Interviewer: The target is UPF0250 protein SAMN05660831_01950, from Pseudomonadota: MSEEETAFEFPCTFPLKVMGSHDEAFESEVLALVRDHVGEPGEEAIQRRASRNGRYLSLTVTFTATSKAQLDDLYRALNASDRVLMTL

The starting antibody Fv, numbered sequentially along each chain, is: VH: QVQLQQSGPRLVRPSQTLSLTCAISGDSIDKEFVGWSWIRQSPSRGLEWLGRTAVGQNMPNEYAVSVKSRITVNPDTSRNQFTLQLNSVTPEDTALYYCAREAIKKFSTYFDYWGQGTLVTVSS VL: QSALTQPASVSGSPGQSITISCTGTSSDVRMLNYITWYQQHPDKAPKVLLYYVSKRASGVSSRFSGSKSGNTASLTISGLQAEDQADYHCSSLIGGSRIVFGGGTKLTVL

Predicted structure:
Amino acid sequence: MSEEETAFEFPCTFPLKVMGSHDEAFESEVLALVRDHVGEPGEEAIQRRASRNGRYLSLTVTFTATSKAQLDDLYRALNASDRVLMTL
Amino acid sequence: QVQLQQSGPRLVRPSQTLSLTCAISGDSIDKEFVGWSWIRQSPSRGLEWLGRTAVGQNMPNEYAVSVKSRITVNPDTSRNQFTLQLNSVTPEDTALYYCAREAIKKFSTYFDYWGQGTLVTVSS
Amino acid sequence: QSALTQPASVSGSPGQSITISCTGTSSDVRMLNYITWYQQHPDKAPKVLLYYVSKRASGVSSRFSGSKSGNTASLTISGLQAEDQADYHCSSLIGGSRIVFGGGTKLTVL
């Protein structure tokens, strides 16, 4: 028996991971979507990493998720964004 | 054509470290929008994902909770390969081990290329 | 045990359609959207069939289709053929970006 993977219990700390073009428009759009759904993330909650070749920006935005519905709505909005190329 | 070639010992004694290597040809370990994972399979537990390195994404490694305290996945960009180290093995770690390339898409990930598999037996 | 539950086995006759279910038992948000299906013949590595619930991987026959309703994803194989006899696995994301597999379903073609 392998050890069990733990599902989210709400409220929980959720690390949203997304990637898009390395430009201000991508970052601004992601942060606006996060703000609209879960509230303004503090600067310490945002990690930015350029991809190895520098063309893409990886954002990890950590926030407190309060329900599955909240996360479903956020992921739906990210799915609708043409600027978001990868979501984990 | 992407190919993943595995190597490493097939017999490991309890309490030792299981080490496997996956050599990549036809692709680069630092390719963006891909991850490189180890997965194992046994009759009793089925397929189990163990961990991922995603060098091209410049993201931290991720590991399955069940092995997190014992596992390391190490990329080697100069040799275009990555390794699995699983410490303190027991007979419960006996399984067929695969390395695999993970295609990371906007709302899905899947393993599109797999190594040939290495059956590792942990036994005294 | 697994956050994804599959029936242990299913069977069908050539020409029929069969459906294999994969039910999420976790509240993880990604489980709804990141369902991937693999086919595995004996002594071979798994091969991706569908991802994102219903998108077919390159070169995969249109006989394989996928759907989702509630917390259950379904793989449907129409026009069942002898070579469809294999194990079928679903997978998804859990707990951030970790991956979980269902227990697998053995399909027997009678």

Designer: All structures and binding effects here are computed, not measured.

Interviewer: What does VH M59E/VL L32K do?

Designer: It is predicted to be neutral. In CDR-H2, the glutamate keeps contact with target L88 and adds a salt bridge to target K17, while the CDR-L1 lysine sits beside the like-charged target K68. The effects may cancel.

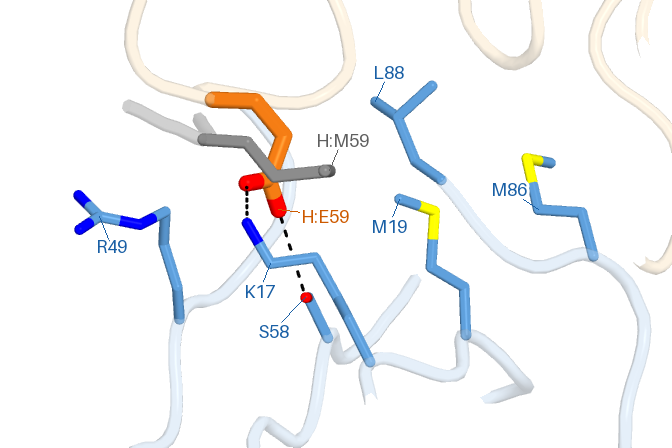
VH M59E, with the old side chain gray, the new one orange, and target residues including K17 and L88 blue. Each close-up shows one of several predicted models, with close polar atoms joined by dashes; some don't hold up in repeat predictions, and the text doesn't count them.

Interviewer: And VH F107P, in CDR-H3?

Designer: It performs like the start in silico. Proline gives up phenylalanine's packing against target L78, N79 and T87, suggesting that those contacts are dispensable.

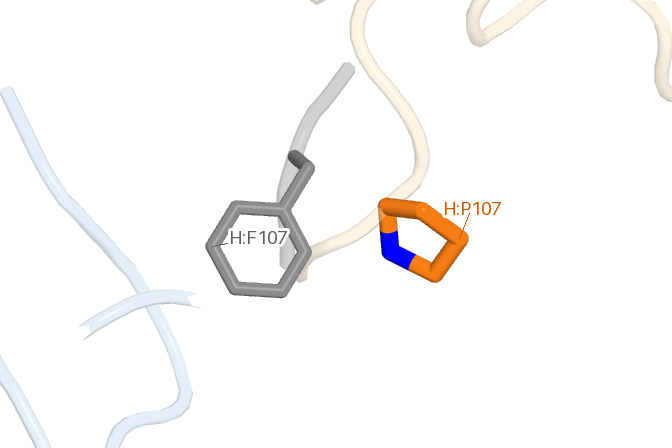
VH F107P, with the old binder laid onto the new pose.

Interviewer: How does VH F33E fare, in CDR-H1?

Designer: It is far less likely to bind, by the model, which finds no reliable placement for it. Phenylalanine rests against target M19, Y56, L85 and M86, a hydrophobic patch that probably accommodates a charge poorly.

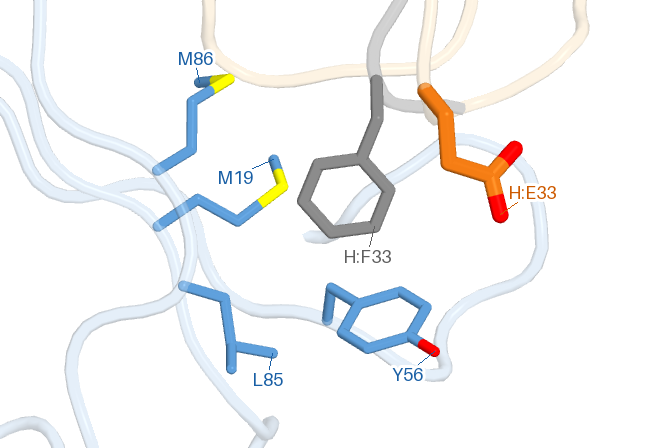
VH F33E laid onto the earlier design's pose, with target M19, Y56, L85 and M86.

Interviewer: What about VH K106H, in CDR-H3?

Designer: It underperforms in silico, and its binding mode is uncertain. Lysine hydrogen-bonds to the backbone of target N79, S81 and V84. Histidine, shorter and mostly uncharged, probably cannot serve all three.

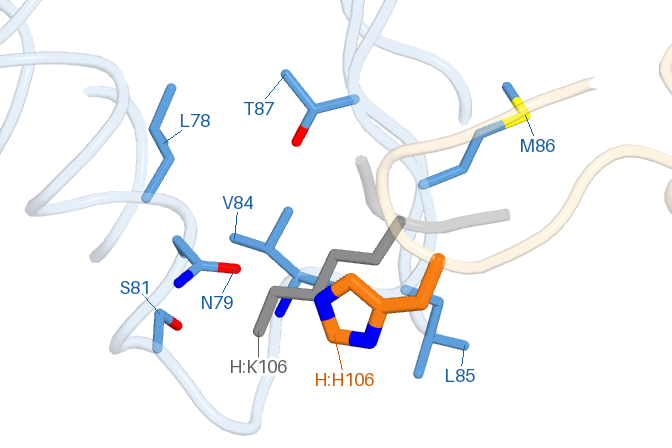
VH K106H, with target residues including N79, S81 and V84.

Interviewer: What if VH F107P comes with a CDR-L3 mutation, as VH F107P/VL G96P?

Designer: The pair outperforms the start in silico and becomes the current lead. Where VL G96 only grazes target L88, proline lies against target F8, F14 and P15. Since VH F107P alone changes little, the gain likely comes from VL P96, whose ring suits aromatic neighbors and may stiffen the loop.

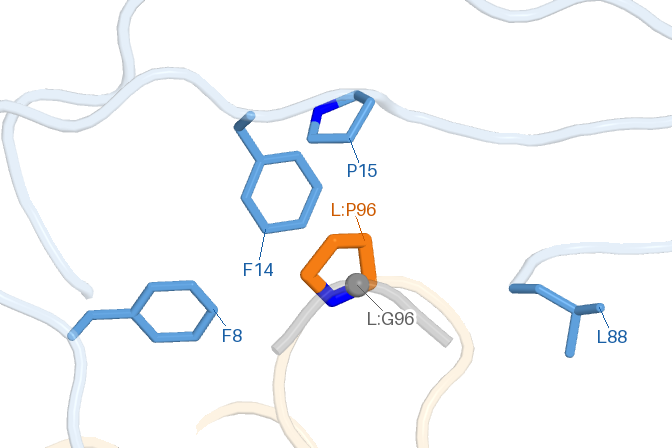
VL G96P, with target F8, F14, P15 and L88.

Interviewer: On that lead, what does VH N58E do in CDR-H2?

Designer: It is predicted to be strongly deleterious. Asparagine's hydrogen bonds with target R49 and A50 give way to one with the target R52 backbone. R52 also loses its salt bridge to VH D30 and its backbone bond to VH G56, so the longer, charged side chain may displace the loop.

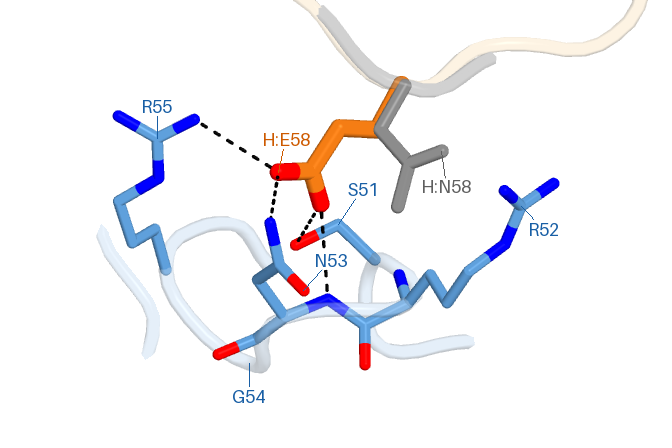
VH N58E, with the old binder laid onto the new pose near target S51, R52 and N53.

Interviewer: And VH F33M/G56R, spanning CDR-H1 and CDR-H2?

Designer: This variant underperforms badly in silico, with no dependable docked structure. Methionine removes the aromatic ring from the hydrophobic patch, and arginine puts bulk and positive charge where glycine bonds to target R52. Either could be responsible.

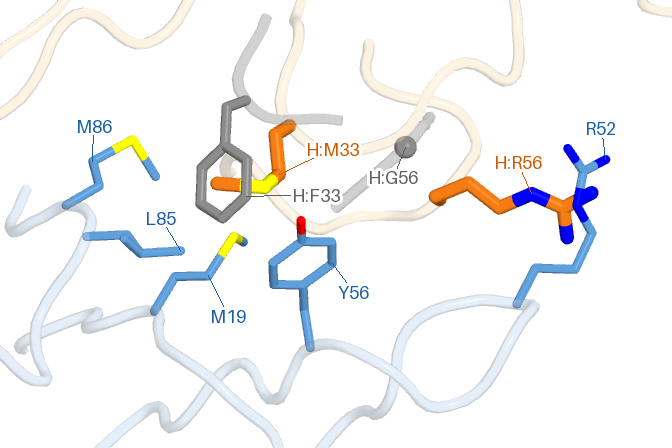
VH F33M/G56R, with target M19, R52, Y56, L85 and M86.

Interviewer: How about VH G56T/VL I94H?

Designer: By the model, binding is much less likely. Threonine keeps the backbone bond to target R52, but VH D30 and V55 stop packing against that arginine. In CDR-L3, histidine loses isoleucine's contacts with target E5 and T6. The two effects cannot be separated.

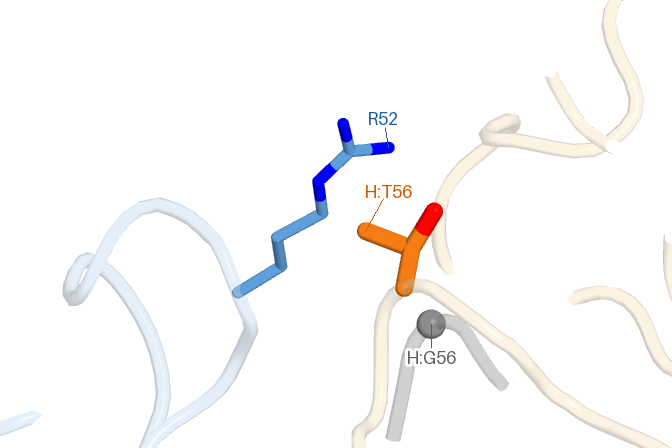
VH G56T, with target R52.

Interviewer: What happens with VH M59L?

Designer: It is predicted to be beneficial and joins the current lead. Methionine lies against target K17, S58 and M86, whereas leucine only brushes the surface. Elsewhere, VH N58 gains packing with target R49, and VH I104 with target L88, but other contacts disappear, so the cause is unclear.

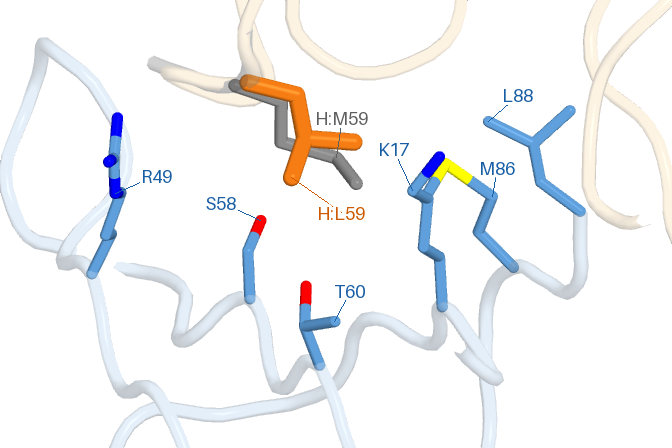
VH M59L, with target residues including K17, S58, M86 and L88.

Interviewer: And next door, VH N58G?

Designer: That underperforms the current lead in silico. Glycine loses the packing against target R49 and the hydrogen bond to the target A50 backbone. Together with the glutamate result, this suggests that asparagine's size and amide fit this strand.

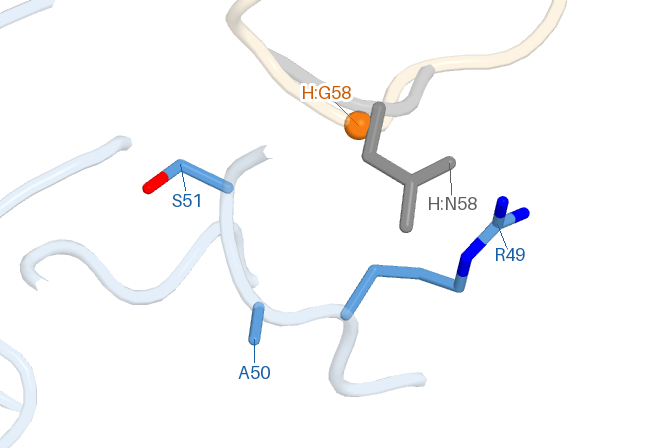
VH N58G, with target R49, A50 and S51.

Interviewer: What does VH I104F do in CDR-H3?

Designer: The model makes it more likely to bind, so it is carried into the current lead. Both side chains touch target M86 and L88, but the larger ring may cover these hydrophobic residues more fully. VH L59 also gains contact with target M19, although VH E62 loses its salt bridge to target K17.

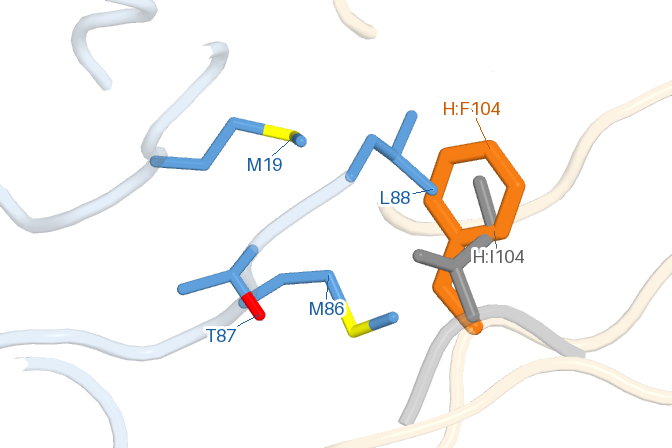
VH I104F, with target M19, M86, T87 and L88.

Interviewer: And VL A57I, in CDR-L2?

Designer: The prediction is neutral, and the lead stays. Neither alanine nor isoleucine makes lasting contact with the target, so the added bulk probably has nothing to engage.

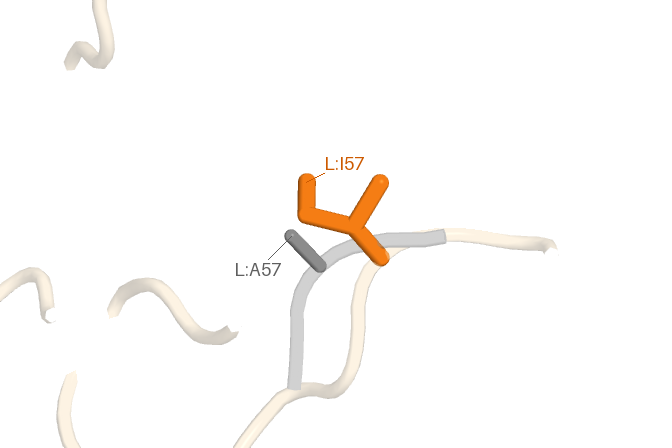
VL A57I, with no target residue close enough to be drawn.

Interviewer: How does VH Q57L/VL G95S compare?

Designer: It runs about level in silico and is not kept. In CDR-H2, leucine trades glutamine's contacts with target M19 and S58 for target Y56. In CDR-L3, serine settles against target F14 as VL P96 loses it. Contacts seem mostly to be redistributed.

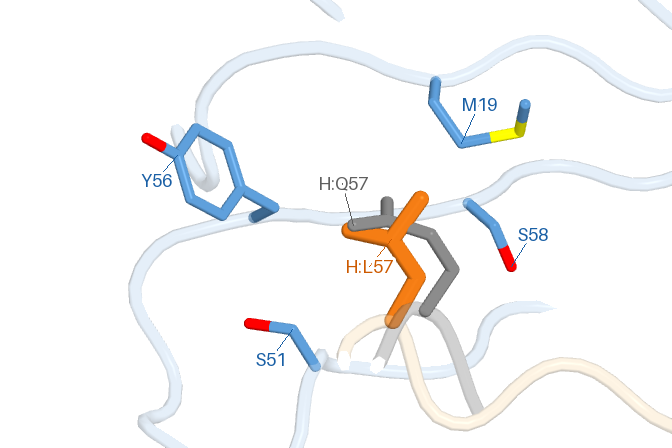
VH Q57L, with target M19, S51, Y56 and S58.

Interviewer: What about VH P107A?

Designer: It is predicted to be deleterious. In the current lead, proline rests against target N79, which alanine scarcely reaches, and the variant also loses the contact between VH F104 and target L88. Alanine may support the loop less well than rigid proline or bulky phenylalanine.

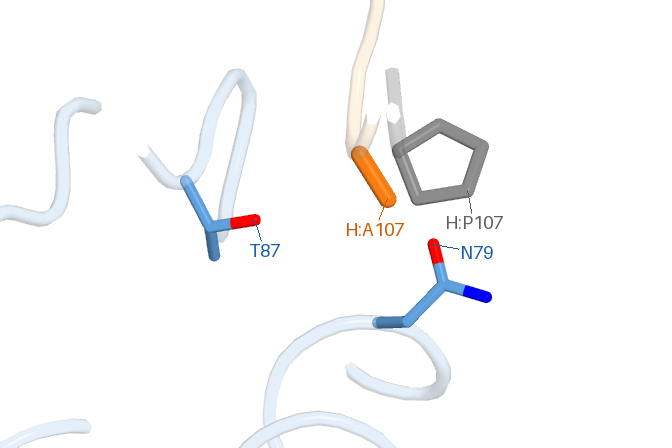
VH P107A, with target N79 and T87.

Interviewer: And VH P107E?

Designer: It underperforms in silico. Glutamate keeps the contact with target N79 and even adds a hydrogen bond, so the local contacts do not explain the result. VH F33 does lose target M86, which may contribute.

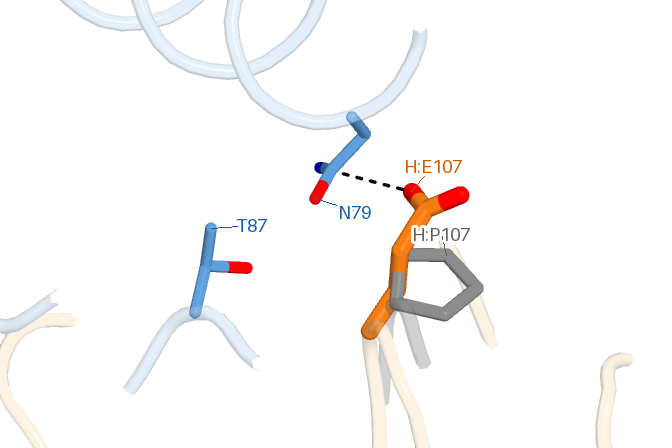
VH P107E, with target N79 and T87.

Interviewer: What does VH L59K do?

Designer: It is far less likely to bind, by the model, and no convincing complex emerges. Leucine touches target M19, with target K17 nearby. Repulsion from K17 is a plausible cause, since glutamate here pairs with it and is tolerated in the earlier double variant.

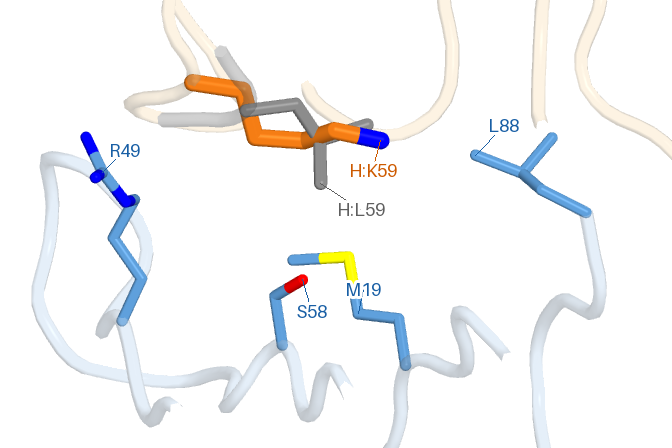
VH L59K, with target M19, R49, S58 and L88.

Interviewer: How about VL N33D, in CDR-L1?

Designer: It is predicted to be neutral, leaving the lead unchanged. Asparagine skims target D72, while aspartate forms a salt bridge with target R76. That pairing may only repay the cost of taking water away from the charges.

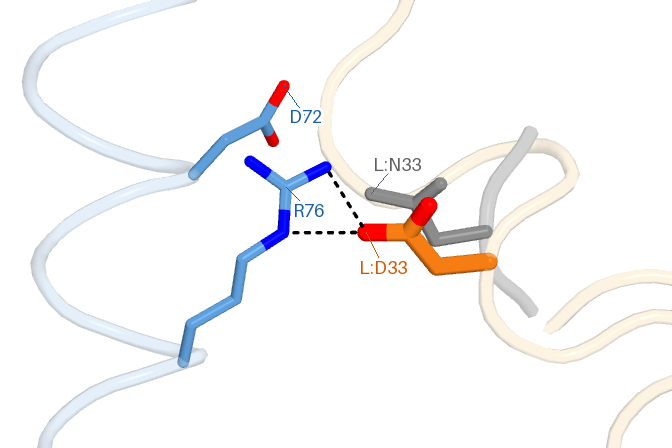
VL N33D, with target D72 and R76.

Interviewer: And its neighbor, VL Y34T?

Designer: By the model, it is about as likely to bind, and it is not adopted. Tyrosine only lightly touches target Y75 and N79 in the current lead, and threonine makes no persistent contact, so little seems to be lost.

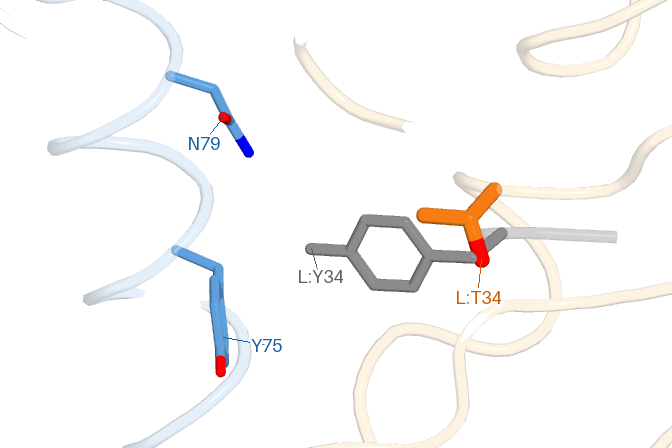
VL Y34T, with target Y75 and N79.

Interviewer: Which design ranks highest overall?

Designer: The one carrying VH M59L/I104F/F107P and VL G96P, which far outperforms the start in silico: VH: QVQLQQSGPRLVRPSQTLSLTCAISGDSIDKEFVGWSWIRQSPSRGLEWLGRTAVGQNLPNEYAVSVKSRITVNPDTSRNQFTLQLNSVTPEDTALYYCAREAFKKPSTYFDYWGQGTLVTVSS VL: QSALTQPASVSGSPGQSITISCTGTSSDVRMLNYITWYQQHPDKAPKVLLYYVSKRASGVSSRFSGSKSGNTASLTISGLQAEDQADYHCSSLIGPSRIVFGGGTKLTVL

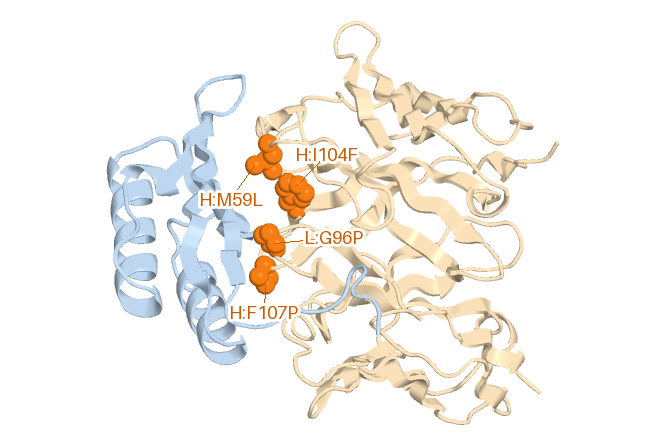
The final complex, with the target pale blue, the binder pale orange, and side chains that differ from the start as orange spheres.

Interviewer: What does this target want from a binder?

Designer: The predictions favor hydrophobic cover for its strands: phenylalanine at VH 33 against target M19, Y56, L85 and M86, another at VH 104 against target M86 and L88, leucine at VH 59 beside target M19, and proline at VL 96 against target F14 and P15. They also favor VH N58 and K106, polar side chains that reach the target's backbone. Acidic VH D30 and E32 pair with target R52 and R55, though neither is varied here. At VH 107, proline does about as well as phenylalanine and better than alanine or glutamate.

They disfavor glutamate at VH 33 or 58, glycine at VH 58, lysine at VH 59 and histidine at VH 106. Keeping VH G56 looks prudent, although it changes only alongside other mutations. An added salt bridge or hydrogen bond does not by itself ensure better predicted binding.